Single edits to a nanobody modeled against a WYL domain-containing protein

The starting design was a 116-residue nanobody (VHH), modeled with all three CDR loops against the strands and neighboring loops of a WYL domain-containing protein from Brevibacillus laterosporus. All structures and binding outcomes described here were computed, and none was tested by experiment. Residues are numbered sequentially along each chain, without an antibody numbering scheme.

Target sequence: MDWLINSEQNGKNLVPFVVELTRDGTRQAKSILDLVRVVEERCDGTGWIDTRIPRTEIPFYAELVWNLGMEAMAKEPQELISYVREKIKKMAEHYQ

Starting nanobody sequence: QVQLVESGGGLVRTGGSLRLSCAASGSTDGVDNMKWYRQAPGLQREWIATIYPNGRTSYASSVEGRFTGSRENEETVYLYLNNLEPEDTAVYYCEVYDVLEKVDYWGQGTQVTVSS

Predicted structure:
């Protein structure tokens, strides 16, 4: 109960979550429980996400975007984009 | 919990106009995109418009140019129905996906009837 109440209070700090998706990214995102309700599809099969997420959930959504790889391009929020860029840097260092 | 109430439906002649309203009440902190759907008798429910929190809108091709959505505030949106045709006869529903509770809410709908 306390965890849930605190999560709802933190969730009042909603931030934009905006992502452009390729055709393959749209298909993949639609199979992901936490994305399927917010994915929109164009006639050509590409898609997008334009919603808000709790700021406390940015790392979770950043990992979902990361797992979509080059099939997703996050446009907002900047904090999520920075998370992904830092992960790219760490992966590059790992394979030096 | 969120309660959604649609209003503004009615009987109009072909070529007429209506304004629909959707008002959210209750625990509205997670209210985000507000969407309009419609369902004609014997057909499946059809998405027609999304009104985003910042007031941007997107439309189904079947209504683009004739219908206009707007947002008054975080809890209230409108749908302006112009140049109505008999094919627009349907129950019009408002829908919200609450981004905190991760749950869909639907209104009870408002009837629009377009006569020739």

CDR1 hydrogen-bonded to the target strand running from Asp50 to Arg52, and CDR2 lay against the same stretch. CDR3 reached target Gly11, Leu14, Arg37, Val38 and Glu57. Each variant carried one nanobody edit and was compared with the parent, meaning the best design up to that point.

D32R replaced a CDR1 aspartate that hydrogen-bonded to target Thr51 and the backbone of target Arg52, and formed a salt bridge with that arginine. The variant was predicted to bind far more weakly than the parent and was discarded. It could not be placed reliably on the target. Reversing the charge probably turned an attraction into a repulsion and disrupted the hydrogen bonds.

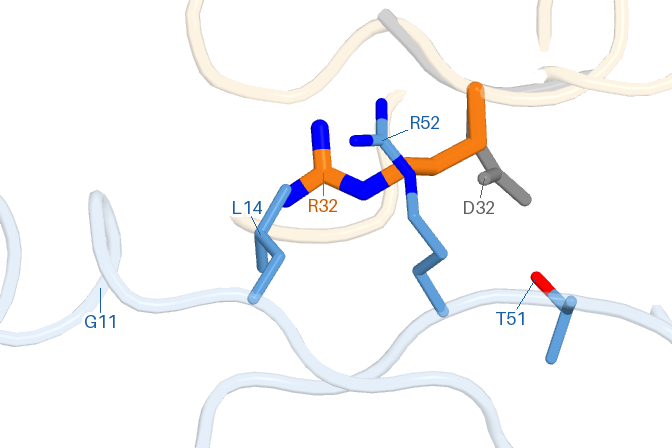
D32R laid onto the parent's pose near target Thr51 and Arg52, with the old side chain gray, the new one orange and target residues blue. In every panel, a dashed line is a polar contact in that particular model; the text goes by what most predictions agree on, which may be fewer bonds.

L100G removed a CDR3 leucine side chain that rested against target Gly11. The change seemed to hurt predicted binding severely and was dropped. Again, no dependable binding position emerged. Glycine offers no side chain for packing and makes a loop more flexible, and either effect may have contributed.

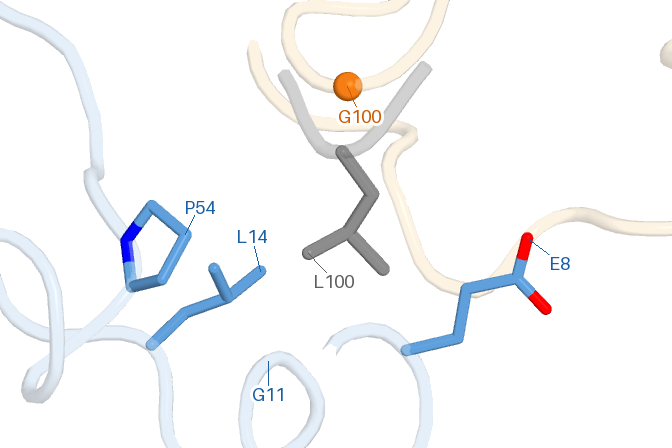
L100G laid onto the parent's pose near target Gly11 and Leu14.

Y52A shortened a CDR2 tyrosine that lay against target Asp50. Computationally, this variant bound more favorably than the parent and replaced it. Alanine still touched Asp50, while nanobody Thr50 gained a hydrogen bond to target Glu40 and nanobody Asn54 gained one to Asp50. Nanobody Asp32 lost its packing against target Arg52. Removing the ring probably let neighboring polar groups settle closer to the target's acidic side chains.

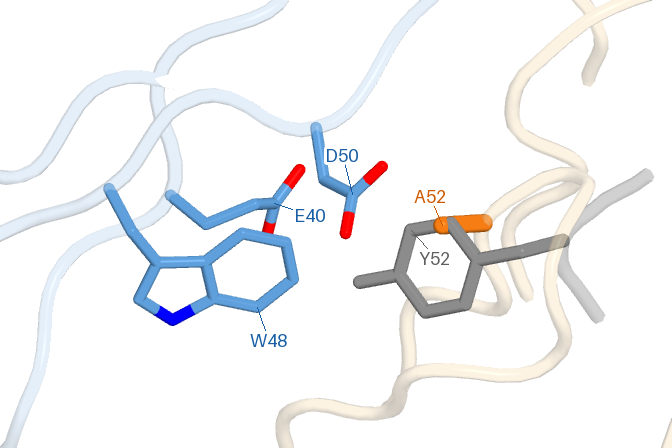
Y52A with target Glu40, Trp48 and Asp50.

N54H altered the CDR2 asparagine that now hydrogen-bonded to target Asp50. In the model, the edit appeared to leave binding essentially unaffected, and it was not kept. Histidine only grazed Asp50, suggesting that this hydrogen bond was dispensable in this parent.

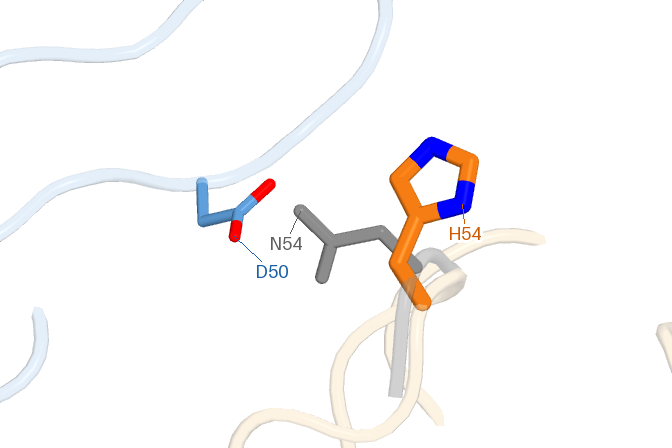
N54H with target Asp50.

D104I replaced a CDR3 aspartate that formed a salt bridge with target Arg37. Predicted engagement of the target improved, and the variant became the parent. Isoleucine packed against the same arginine. Exposed salt bridges often yield little net energy because both partners must shed water, so a nonpolar contact with the arginine's long side chain may have been worth more.

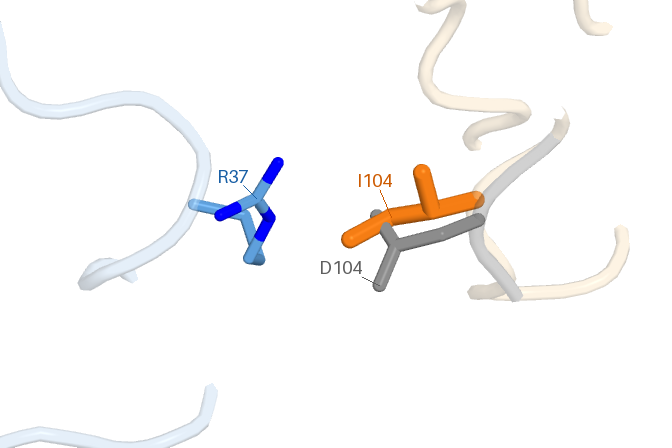
D104I with target Arg37.

N54H was then made in the parent carrying Ile104, where Asn54 still hydrogen-bonded to target Asp50. Under this edit, computed affinity held steady, and asparagine stayed. Histidine this time made the hydrogen bond and touched target Pro16, but nanobody Arg56 lost its salt bridge to Asp50. The gain and loss may have canceled.

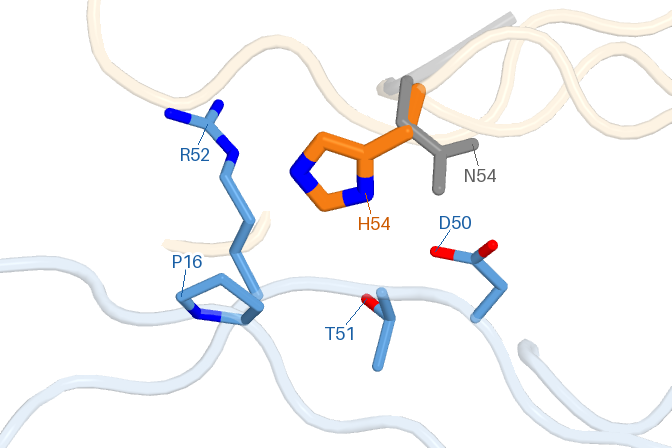
N54H in the Ile104 background, with target Pro16 and Asp50.

P53Y replaced a CDR2 proline that rested on target Arg52. The variant was expected to bind more strongly than the parent and was carried forward. Tyrosine kept that contact and reached Trp3, Leu4 and Ser7 near the target's N-terminus, with hydrogen bonding to Trp3. Nanobody Asn54 also met Leu4, and nanobody Arg71 and Asn73 met Trp3, although Ala52 drew away from target Asp50. The larger contact surface plausibly accounted for the gain.

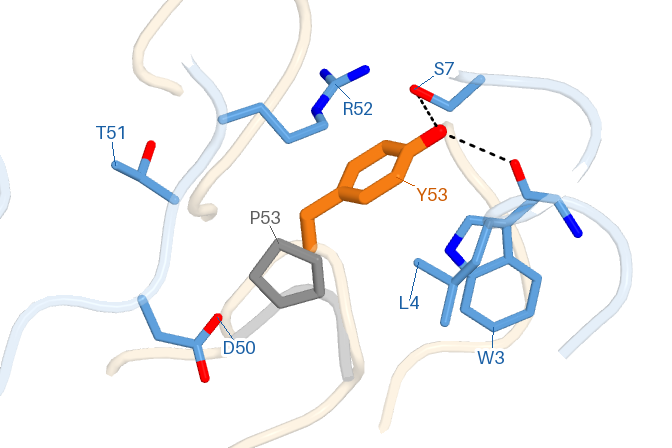
P53Y with target Trp3, Leu4, Ser7 and Arg52.

V99Y enlarged a CDR3 valine that sat against target Leu14. The change seemed to do heavy damage to predicted binding and was rejected. Tyrosine still touched Leu14 and also reached target Arg52, so lost contacts did not explain the result. The ring may have crowded a site better suited to a compact side chain.

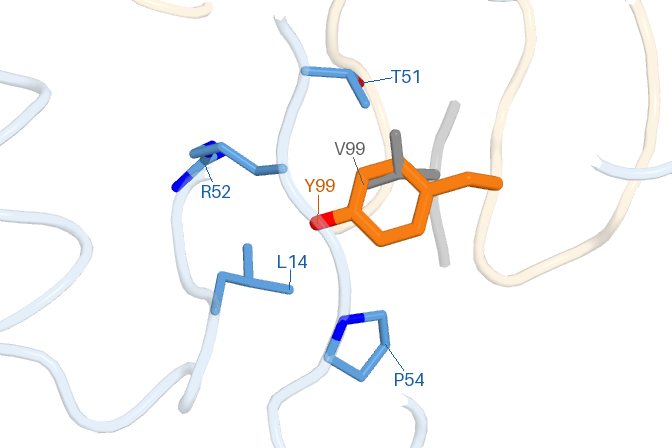
V99Y with target Leu14 and Arg52.

R56Y replaced a CDR2 arginine that formed salt bridges with target Glu20 and Asp50 and lay against Trp48, close to the like-charged target Arg42. Computationally, the variant bound much less favorably than the parent, so arginine remained. Tyrosine kept only the Trp48 contact. Nanobody Asp32 also lost its hydrogen bond to the target Arg52 backbone, nanobody Ser58 lost its bond to target Glu40, and nanobody Asn54 left target Leu4. Removing the salt bridges apparently unsettled the surrounding interface.

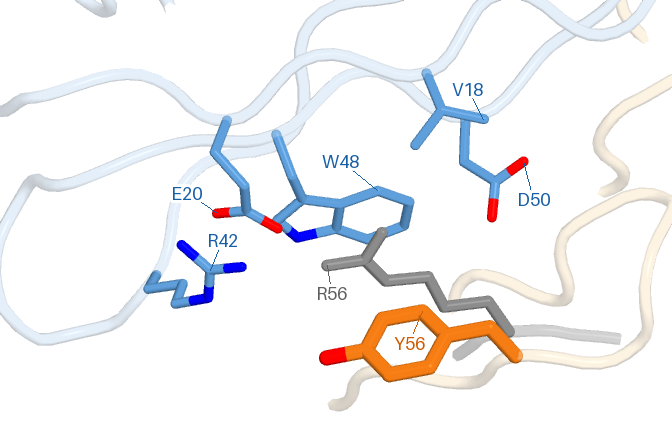
R56Y with target Glu20, Arg42, Trp48 and Asp50.

Y97D exchanged a CDR3 tyrosine that covered target Arg37 and Val38. As modeled, the edit appeared to make no real difference to binding and was not adopted. Aspartate gave up the packing but formed a salt bridge with Arg37, which probably compensated.

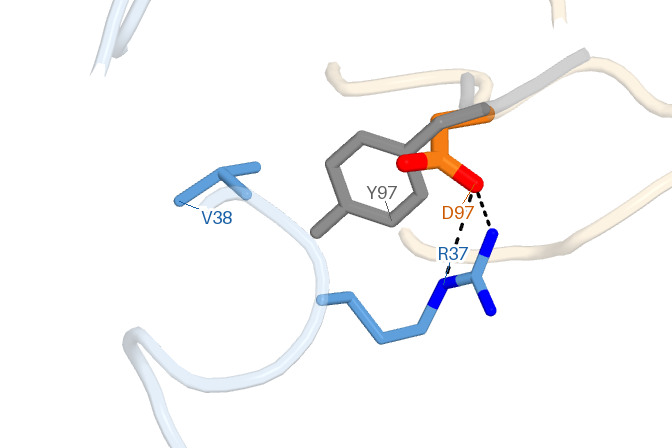
Y97D with target Arg37 and Val38.

D29N neutralized a CDR1 aspartate that only brushed target Asn10, Leu14 and Arg52. Predicted target engagement was comparable to that of the parent, which was retained. Asparagine remained at the fringe of Leu14 and Arg52, where the charge seemed to matter little.

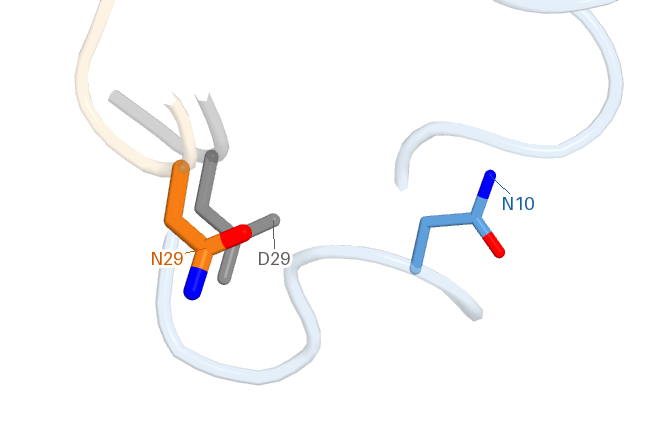
D29N with target Asn10.

D32N neutralized the aspartate that bonded to target Thr51 and Arg52, while roughly preserving its shape. Under this edit, computed affinity went down, and aspartate was kept. Asparagine hydrogen-bonded to both residues but could not form the salt bridge. Together with the larger loss from D32R, this suggested that the negative charge itself mattered here.

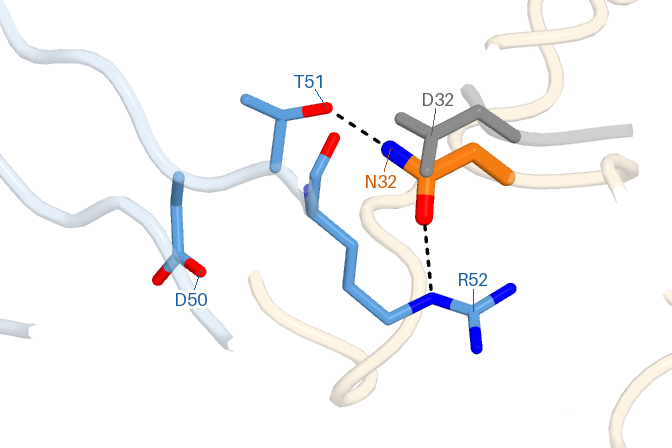
D32N with target Thr51 and Arg52.

R56W put tryptophan in place of the arginine that spanned target Glu20, Trp48 and Asp50. The variant was predicted to bind more weakly than the parent and was set aside. Tryptophan touched target Glu40, Trp48 and Asp50 and hydrogen-bonded to Asp50. However, the salt bridges disappeared, as did the same hydrogen bonds from nanobody Asp32 and Ser58 that R56Y had cost. The contacts with Asp50 may explain why the penalty was smaller than with tyrosine.

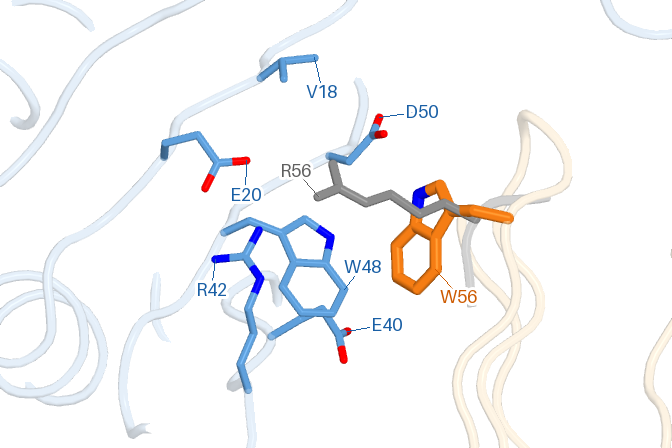
R56W with target Glu20, Glu40, Trp48 and Asp50.

I104V trimmed a carbon from the isoleucine lying against target Arg37. The change seemed to do nothing to predicted binding, and isoleucine stayed. Valine made the same contact, suggesting that either branched, nonpolar side chain sufficed.

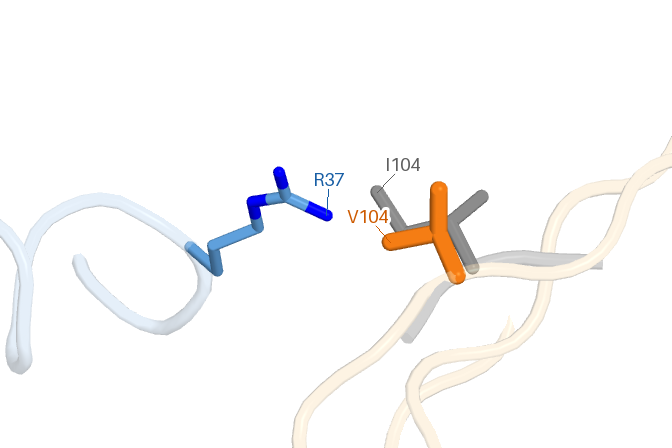
I104V with target Arg37.

R56K preserved the positive charge of the residue paired with target Glu20 and Asp50. Computationally, the variant bound less favorably than the parent and was not kept. Lysine touched target Trp48 and remained near target Arg42, but formed neither salt bridge. Charge alone therefore seemed insufficient, probably because arginine's longer reach and broad guanidinium group were needed to span the acidic residues.

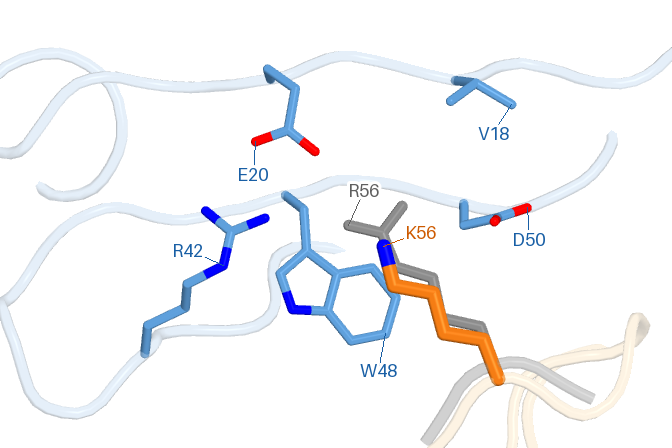
R56K with target Glu20, Arg42, Trp48 and Asp50.

N54S shortened the asparagine that touched target Leu4 and hydrogen-bonded to target Asp50. In the model, the edit appeared to enhance binding, and the variant became the parent. Serine kept the hydrogen bond without touching Leu4, and nanobody Ala52 returned to Asp50. Nanobody Asn33 lost its bond to the Asp50 backbone, and nanobody Asn73 left target Trp3. These mixed changes gave no clear explanation, although a smaller donor may have seated the loop better where the larger histidine had offered no advantage.

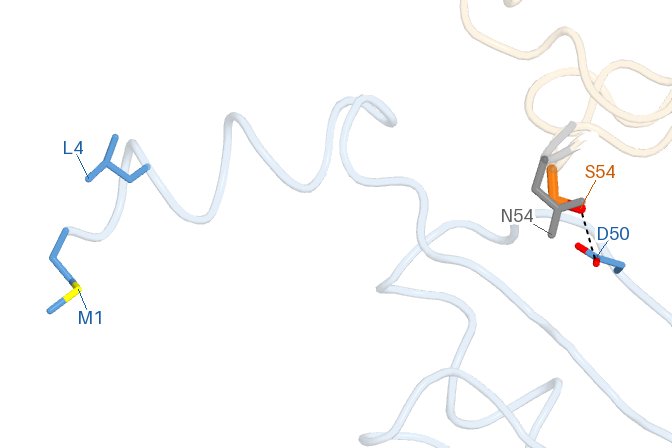
N54S with target Leu4 and Asp50.

R56P introduced proline where arginine had bridged target Glu20 and Asp50 and covered Trp48. Predicted engagement was reduced relative to the parent, and the edit was discarded. Proline touched Trp48 and Asp50, and nanobody Ala52 also reached Trp48. As with the other replacements here, packing apparently could not make up for the missing salt bridges.

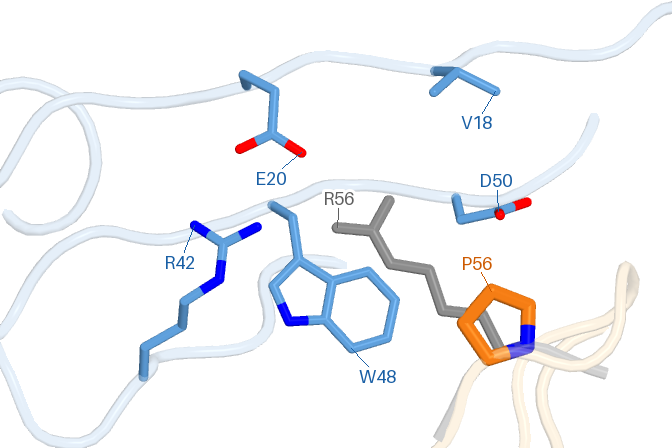
R56P with target Glu20, Trp48 and Asp50.

D29S replaced the CDR1 aspartate that now skimmed target Lys12, Leu14 and Arg52. Under this edit, computed affinity was about the same, and the parent stood. Serine made only glancing contact with Leu14 and Arg52, consistent with a peripheral position that contributed little.

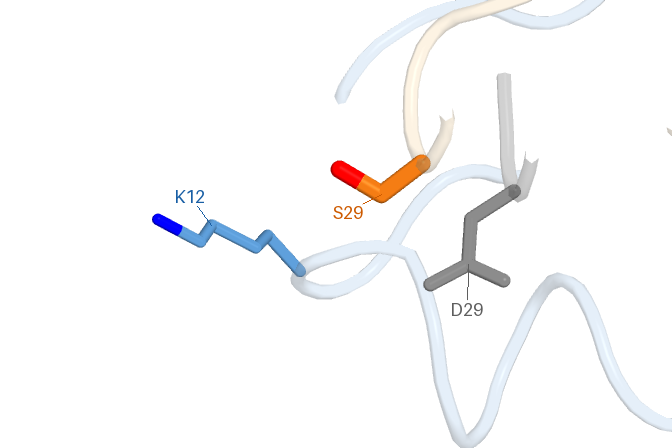
D29S with target Lys12.

T57N changed a CDR2 threonine in marginal contact with target Trp48. The variant was expected to bind more weakly than the parent and was rejected. Asparagine was similarly marginal, and nanobody Asn33 regained its hydrogen bond to the target Asp50 backbone, so the contacts did not account for the loss. Threonine's preference for extended backbones may have helped support the neighboring Arg56 and Ser58.

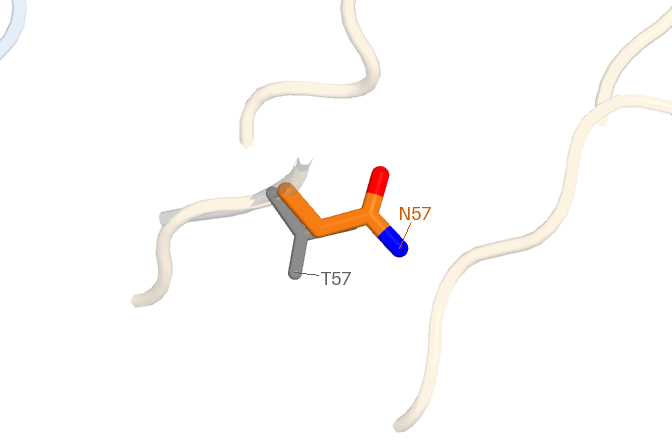
Close-up of T57N, with no target residue near enough to be drawn.

The best design overall combined Y52A, P53Y, N54S and D104I. It had a confidently modeled interface and was predicted to bind far better than the starting nanobody.

Final nanobody sequence: QVQLVESGGGLVRTGGSLRLSCAASGSTDGVDNMKWYRQAPGLQREWIATIAYSGRTSYASSVEGRFTGSRENEETVYLYLNNLEPEDTAVYYCEVYDVLEKVIYWGQGTQVTVSS

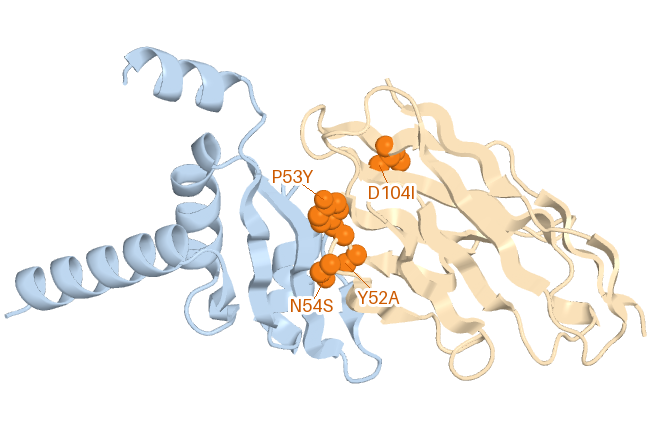
The final complex, with the target pale blue, the nanobody pale orange and side chains that differ from the start shown as orange spheres.

The predictions favored a binder that met this target's central strands with well-placed charges. Nanobody Asp32 paired with target Arg52 and hydrogen-bonded to Thr51, while nanobody Arg56 bridged target Glu20 and Asp50 and lay against Trp48. Even asparagine and lysine, respectively, were poorer substitutes. Nanobody Lys35, Thr50 and Ser58 engaged target Glu40, and nanobody Lys102 paired with target Glu57, although these positions were never varied.

Beside target Asp50, the models preferred small nanobody residues, with alanine at 52 and a serine donor at 54. Tyrosine was favored at 53, where it lay against target Arg52 in the final model. Its earlier contacts with the target's N-terminus were not evident there and should be regarded as uncertain. In CDR3, the models favored compact Val99 against target Leu14, Leu100 against Gly11 and Leu14, and isoleucine or valine at 104 against target Arg37. Nanobody position 97 accepted tyrosine or aspartate, and position 29 tolerated small polar replacements. The predictions argued against neutralizing or reversing the charge of Asp32, replacing Arg56, putting a bulky ring at 99, reducing Leu100 to glycine, or exchanging Thr57 for asparagine.